The binder covers a largely helical surface of a Sel1 repeat protein from Methanomassiliicoccales, where acidic and aromatic side chains lie beside a hydrophobic patch edged with lysines. The structures and changes in binding described here are all computed, not measured.

Target: MAAEDGFMKSQYTVANCYAHGRGTKRNFKKALELHKELADKGYIKSMLYVGEAYYNGDGAPTDAAEGVKYLRMGAEKEDALCEYYMGDAYTAGRGVEKDPRKAEQWYKRAASHGHILSRKILDAKGVAYGGSDAESPFESFLRKAKSGDAQSMYIVGRYYEDGIGIDADIDQAKVWYGSAAKKGNEAAKRALADIRAREQK

Starting nanobody: QVQLVESGGGLVQAGGSLRLSCAASGITFRYYIMAWYRQDPGKQRALVARIYGPAVTEYDDSVKGRFTISRDNAKNTVHLQMNSLKPEDTAVYYCNADNPDRNLNYWGQGTQVTVSS

The predicted pose of the binder on its target:
């Protein structure tokens, strides 16, 4: 529900204020408590926070197994940073038993979801991450942009403008920037204005 | 505020060893590709070694078998073990941190390595 999502986003902001001492004295214990509540309700950004907090001992004693529990929750929801963390956890044996095969599977998932460091790890090992059906970063953002994600529309516009993963096409860039701008994306509005200013010569 | 602080440089005889260290602060270290570059006077910085994750490494051909890059994500440090040093390894060595997912790139101030004949 839209009201519930707005409430969780506000609570996420409050939790981060405690984590960073913004408008209050820094309090890692309180920050962790609030982020755990949000993570347990399914808020993915808080799952990442809680996982990192347990790895670092921020607000609780270091507990890699508890950290992995929350990172896995986010990874199972296809969050690319959580998937990367699971890959790293299995590589190092932190909170899980070391398992290079599981690490590779998690790196492949992160890479297919656009995580560039995971792609570079796999490339350096000579490992394909999904064979012939693996998505490039361009294809991944294009799919999300076609589903209505304004930030992905902006990124696809950047790829067309700069020729990243696709032949450069300024007309397509303007189309995608326009779509993102209609949804309120401010970076897209600026990018579109900059293109139009260059073209008026 | 991001800082990369190199240490461990100095003067060493040919055939000797040095260990460079780089301490990082102000970044989420495990999200970064860490690297060592070196710069001869009047030239551009050249890659020496890169480490993508705990075990995935890449080396310039001139240092393969002699240099080893490693990282400690718990301590936010990256190291370069330099063995069998040659006079041509004389350079300023720079620590580099690159987050390709965020297009963020940072450099240390460098540490001098001098290898005498």
């Amino acid at each position: 529900m839209a009201a519930e999502d707005g409430f969780m986003k506000s609570q996420y902001t409050v939790a981060n204020c405690y984590a960073h001492g913004r408008g209050t004295k820094r309090n890692f214990k309180k920050a962790l408590e609030l982020h755990k509540e949000l993570a347990d309700k399914g808020y993915i950004k808080s799952m990442l926070y809680v996982g990192e907090a347990y790895y670092n001992g921020d607000g609780a004693p270091t507990d890699a197994a508890e950290g992995v529990k929350y990172l896995r929750m986010g990874a199972e929801k296809e969050d690319a940073l959580c998937e990367y963390y699971m890959g790293d956890a299995y590589t190092a044996g932190r909170g899980v038993e070391k398992d290079p095969r599981k690490a590779e599977q998690w790196y492949k998932r992160a890479a297919s979801h656009g995580h560039i460091l995971s792609r570079k790890i796999l490339d350096a090992k000579g490992v394909a991450y999904g064979g012939s059906d693996a998505e490039s970063p361009f294809e991944s953002f294009l799919r999300k942009a076609k589903s209505g994600d304004a930030q992905s529309m902006y990124i696809v516009g950047r790829y067309y403008e700069d020729g990243i993963g696709i032949d450069a096409d300024i007309d397509q860039a303007k189309v995608w920037y326009g779509s993102a701008a209609k949804k309120g994306n401010e970076a897209a509005k600026r990018a579109l204005a900059d293109i139009r200013a260059r073209e008026q010569k | 505020q991001v800082q990369l602080v190199e240490s461990g440089g100095g003067l060493v005889q040919a055939g000797g060893s040095l260990r460079l260290s780089c301490a990082a602060s102000g970044i989420t270290f495990r999200y970064y590709i860490m690297a060592w570059y070196r710069q001869d006077p009047g030239k551009q910085r050249a890659l020496v070694a890169r480490i993508y994750g705990p075990a995935v490494t890449e080396y310039d051909d001139s240092v393969k078998g002699r240099f080893t890059i490693s990282r400690d994500n718990a301590k936010n440090t990256v190291h370069l073990q330099m063995n069998s040093l040659k006079p041509e390894d004389t350079a300023v060595y720079y620590c580099n941190a690159d987050n390709p997912d965020r297009n963020l790139n940072y450099w240390g101030q460098g540490t001098q390595v001098t290898v005498s004949s």

Numbering runs sequentially along each chain, with no antibody scheme. Every swap is in the binder, and each mutant is built on and compared with the current lead, initially the starting nanobody.

## Mutant 1

What does P100V do to the interaction with the target?

Prediction: It loosens it greatly. In CDR3, P100 rests against target I116, L117 and K120. With valine, the binder cannot be placed reliably. Proline's rigid ring may hold the loop in shape.

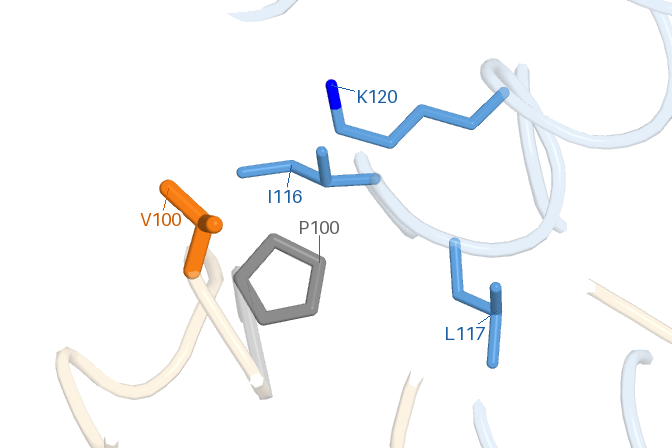
P100V overlaid on the earlier pose near target I116, L117 and K120, with the old side chain gray, the new one orange and target residues blue. In every panel, a dashed line is a polar contact in that particular model; a bond that most other predictions lack is treated as absent in the text.

## Mutant 2

Would I regret ordering D101N?

Prediction: Probably; binding gets far worse. D101 in CDR3 hydrogen-bonds to target H115 and the backbone of I116 and L117. Asparagine is similar in shape but yields no dependable pose, suggesting that the negative charge matters.

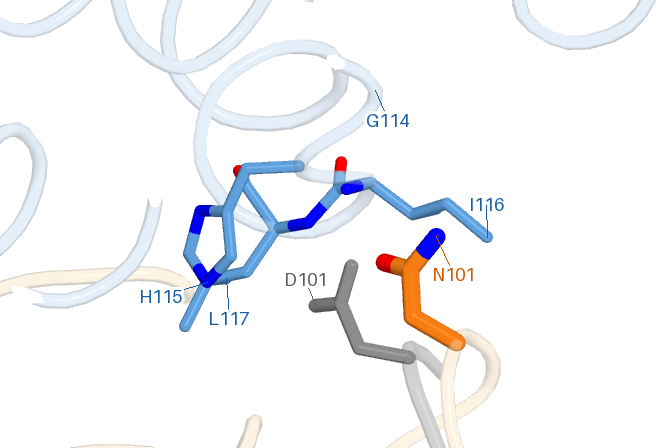
D101N overlaid on the earlier pose near target H115, I116 and L117.

## Mutant 3

Any binding penalty from Y52I+R102E?

Prediction: None; it's a bonus. In CDR2, the smaller I52 keeps tyrosine's contacts with target K120 and I121 but gives up L117 and A124. In CDR3, R102 had no steady partner, whereas E102 forms a salt bridge with target R190. Binder P100 and N103 also gain hydrogen bonds to target Y154 and R158, respectively. Neither swap can be credited alone, and both carry forward in the new lead.

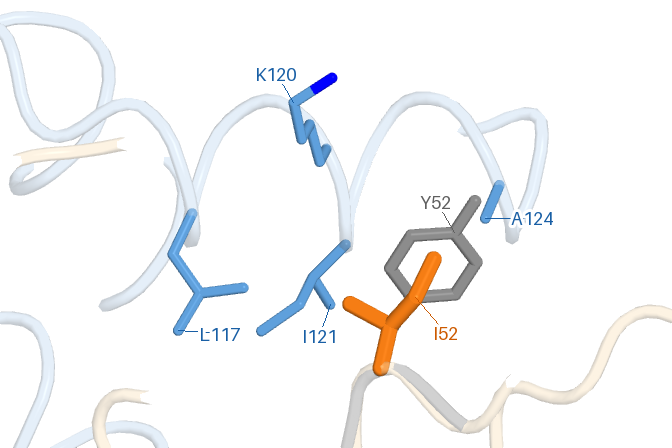
Y52I near target L117, K120, I121 and A124, with the old binder overlaid on the new pose.

## Mutant 4

In which direction does Y31F+D101N push binding?

Prediction: Steeply downward. In CDR1, F31 stays against target L81 and Y85 and adds Y84, but lacks the hydroxyl that bonded to E52. N101 keeps aspartate's contacts. Since D101N also fared badly alone, the lost charge could be enough to explain the drop.

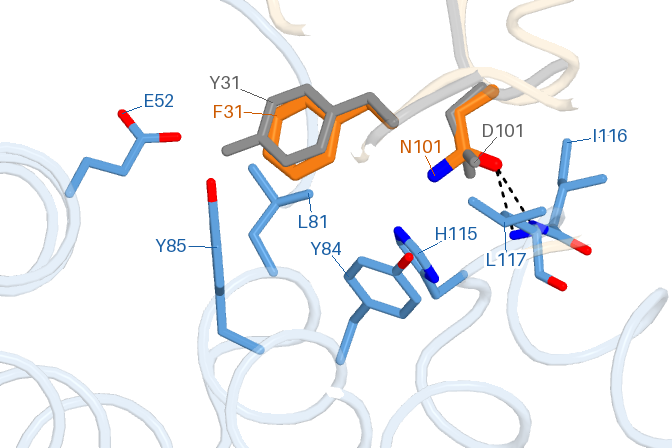
Y31F+D101N near target E52, L81, Y85, H115 and I116.

## Mutant 5

Does the binder attach better after D101N+N103G?

Prediction: No, far less well. N103 in CDR3 hydrogen-bonds to target R158 and D194, and glycine removes that side chain. No trustworthy pose emerges, but with D101N present, glycine's share is unknown.

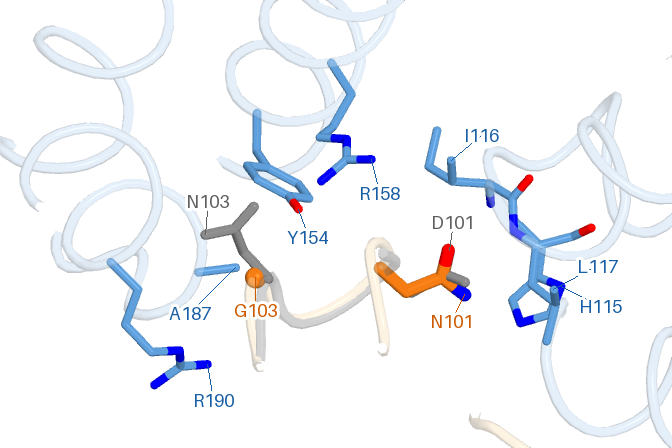
D101N+N103G overlaid on the earlier pose near target H115, I116, R158 and R190.

## Mutant 6

Is P100E+N103R a help, a hindrance or neither?

Prediction: A hindrance. E100 forms a salt bridge with target R158 but loses proline's contact with L117. R103 trades asparagine's side-chain hydrogen bonds for salt bridges with target E161 and D194, while approaching the like-charged R158 and R198. Repulsion or a more flexible loop may outweigh the gains.

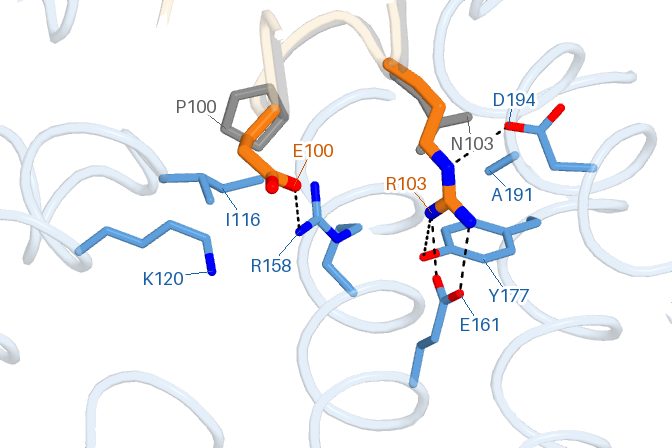
P100E+N103R near target I116, K120, R158, E161 and D194.

## Mutant 7

What does T28H do to the interaction?

Prediction: It weakens it sharply. T28 in CDR1 grazes target E52 and Y85, and histidine only brushes E52. Farther away, binder P100 and E102 lose backbone hydrogen bonds to the target. The local contacts do not explain so large a fall.

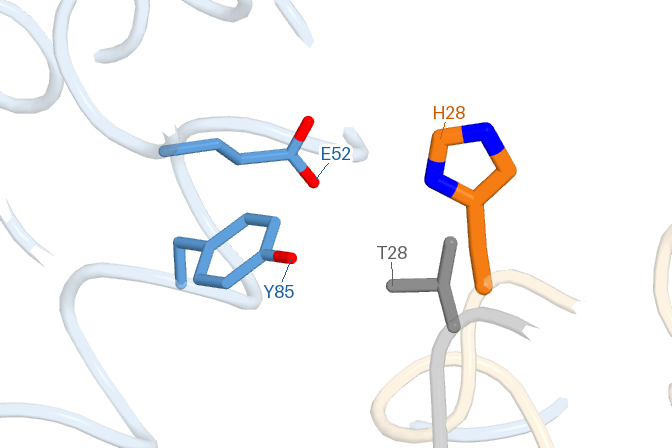
T28H near target E52 and Y85.

## Mutant 8

Is Y31R an order I'd regret?

Prediction: No, it improves binding. Arginine replaces tyrosine's hydrogen bond to target E52 with a salt bridge, keeping contact with L81 but not Y85. Binder R30 exchanges its salt bridge to target D88 for a hydrogen bond to N56. Positive charge seems to suit this acidic spot, and Y31R joins the current lead.

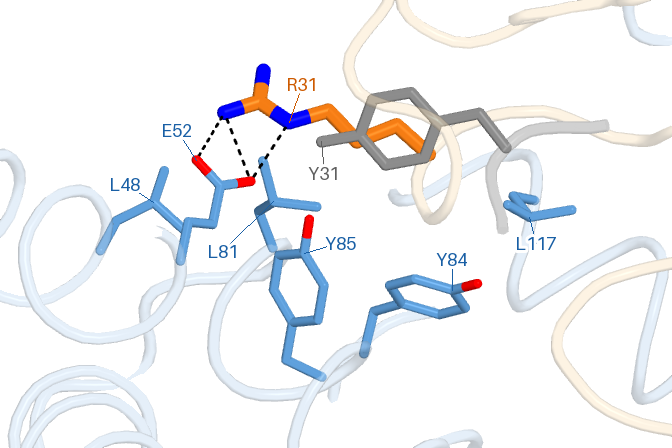
Y31R near target E52, L81, Y84 and Y85.

## Mutant 9

Does G53M+D101H carry a binding penalty?

Prediction: Yes, a heavy one. G53 in CDR2 skims target Y84, L117 and I121. Methionine adds bulk there, while histidine displaces the aspartate that bonds around target H115. The pose becomes uncertain, and either swap could be responsible.

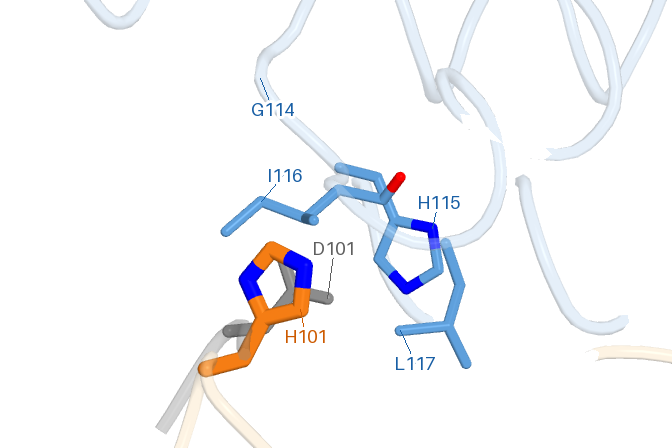
D101H near target H115, I116 and L117.

## Mutant 10

Which way does G53D push binding?

Prediction: Far downward. Aspartate makes only glancing contact with target T91, Y107 and I121, and binder P54 leaves target D88 and T91. A negative charge without a partner may be costly beside this partly hydrophobic surface.

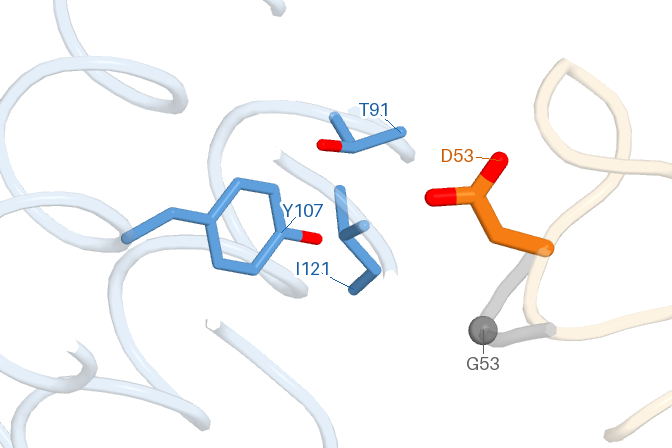
G53D near target T91, Y107 and I121, with the old binder overlaid on the new pose.

## Mutant 11

After T28R, does the binder attach better than before?

Prediction: Yes, it does. Where threonine hardly reached target E52, arginine lies against it and forms a salt bridge. Its length and charge probably supply what the shorter, mostly neutral histidine could not. T28R carries forward.

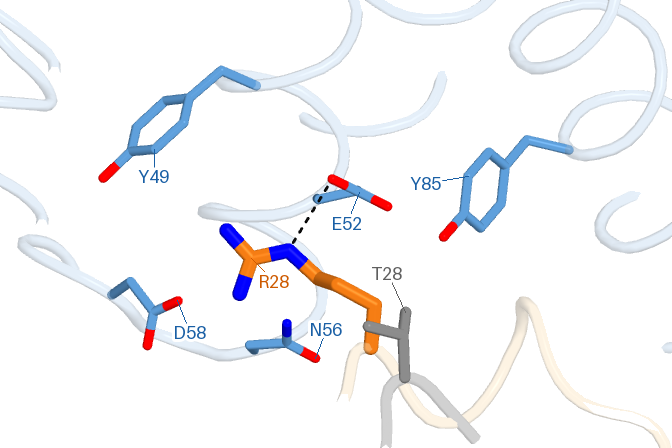
T28R near target Y49, E52, N56 and Y85.

## Mutant 12

What is the verdict on G53N: help or hindrance?

Prediction: Neither, really. Of glycine's neighbors, asparagine brushes only target I121. Binder P54 again leaves target D88 and T91, while binder I52 gains target L117. Tolerance of asparagine suggests that aspartate's problem was charge more than size. The current lead stays.

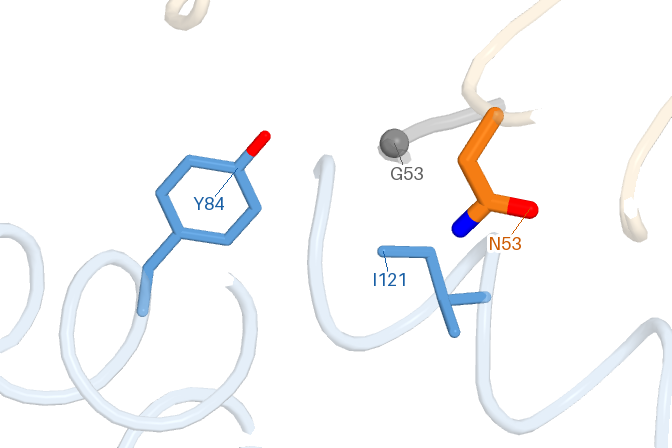
G53N near target Y84 and I121.

## Mutant 13

How does V56I affect the interaction?

Prediction: Nothing notable; the interaction holds. In CDR2, isoleucine settles against target I121, A124 and K125, which valine only grazes. Binder I52 loses target I121, however, perhaps cancelling the gain. The swap is not kept.

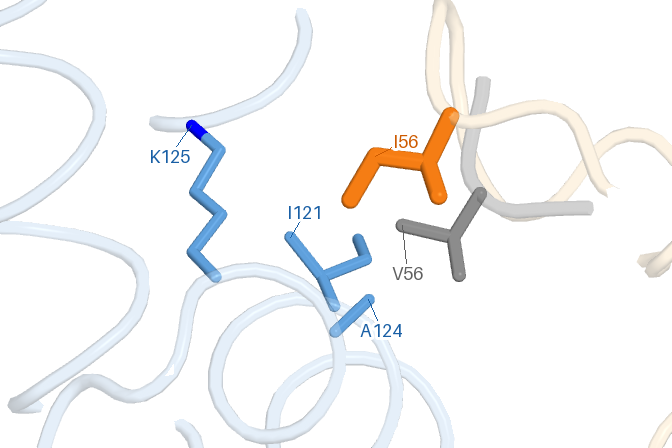
V56I near target I121, A124 and K125.

## Mutant 14

Would I be sorry to order R31Y+V56L?

Prediction: Probably; binding gets much worse. Y31 adds contact with target Y84 and Y85 but turns the E52 salt bridge back into a hydrogen bond. L56 leans on target I121 and A124. The pose shifts, and binder R28 fits less closely against target E52. The drop agrees with the earlier preference for R31, though leucine may contribute.

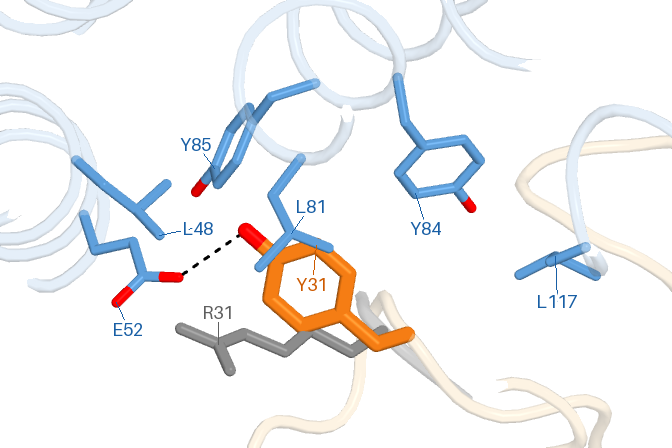
R31Y near target E52, L81, Y84 and Y85.

## Mutant 15

Any binding penalty from P54T?

Prediction: None, and no bonus either. P54 in CDR2 sits against target D88 and T91, whereas threonine hydrogen-bonds to D88. Binder I52 also picks up target L117. The trade appears even, so proline stays.

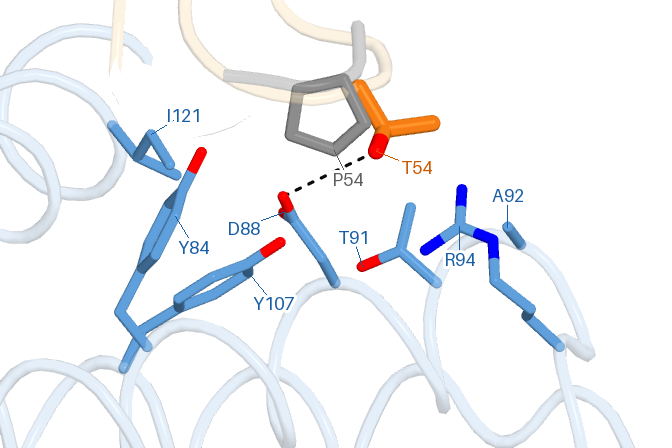
P54T near target D88 and T91.

## Mutant 16

In which direction does D101S move binding?

Prediction: Downward. Serine keeps the hydrogen bond to the backbone of target I116 but loses those to H115 and L117. It is probably too short, as well as uncharged, to replace aspartate. A new salt bridge from binder D98 to target R158 does not make up the difference.

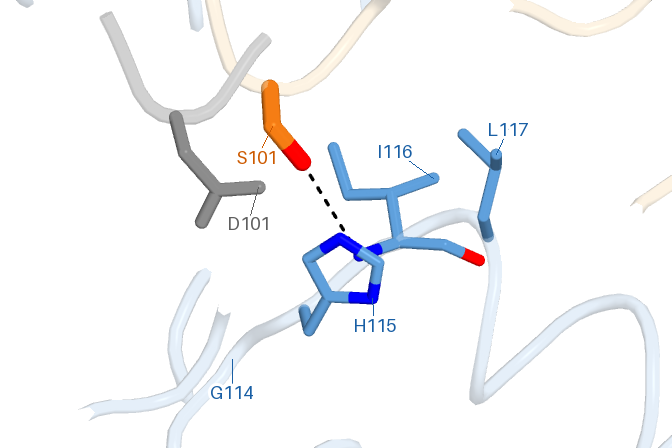
D101S near target H115, I116 and L117.

## Mutant 17

Does D101H make the binder attach better?

Prediction: No, it attaches less well. Histidine lies against target H115, I116 and P137, but of aspartate's hydrogen bonds keeps only the one to I116. The extra surface contact apparently cannot stand in for the carboxylate.

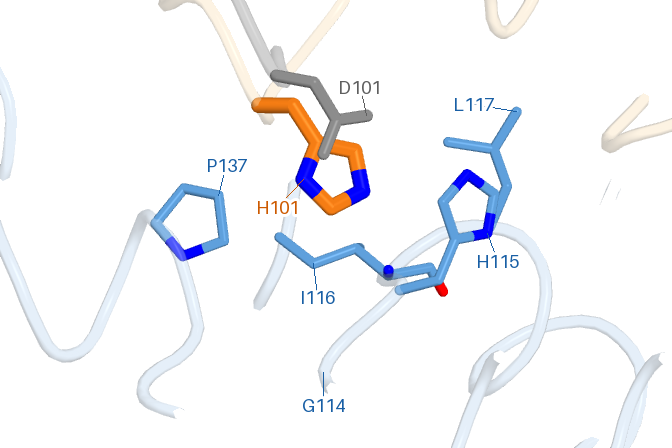
D101H near target H115, I116, L117 and P137.

## What this target wants

The best design is mutant 11, carrying T28R+Y31R+Y52I+R102E. It is predicted to bind far better than the starting nanobody, with a confidently modelled interface.

Final nanobody: QVQLVESGGGLVQAGGSLRLSCAASGIRFRRYIMAWYRQDPGKQRALVARIIGPAVTEYDDSVKGRFTISRDNAKNTVHLQMNSLKPEDTAVYYCNADNPDENLNYWGQGTQVTVSS

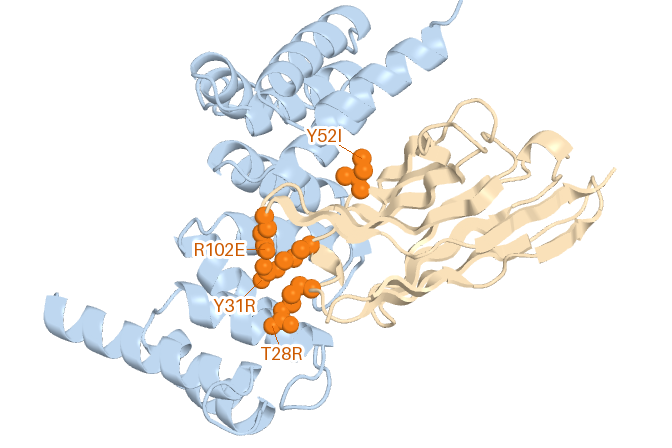
The final complex, with the target pale blue, the binder pale orange and side chains that differ from the start as orange spheres.

In CDR1, the predictions favor long, positive side chains at 28 and 31, where both arginines pair with target E52. Binder R30 supports them through target Y55, N56, Y84 and Y85, though it was never varied.

In CDR3, they favor aspartate at 101, bonded to target H115 and the backbone of I116 and L117, with proline at 100 against target I116 and K120. Every mutant replacing either lost predicted binding.

Hydrophobic binder residues I33 and I52 cover the patch around target L117, K120 and I121. I52 and E102 were only tested together, and E102's salt bridge is not among the final model's main contacts, so their separate value is uncertain. CDR2 tolerates N53, T54 or I56 individually, without a predicted gain.

The predictions argue against histidine at 28, aspartate at 53, valine at 100 and, above all, giving up the aspartate at 101, even for a side chain of nearly the same shape.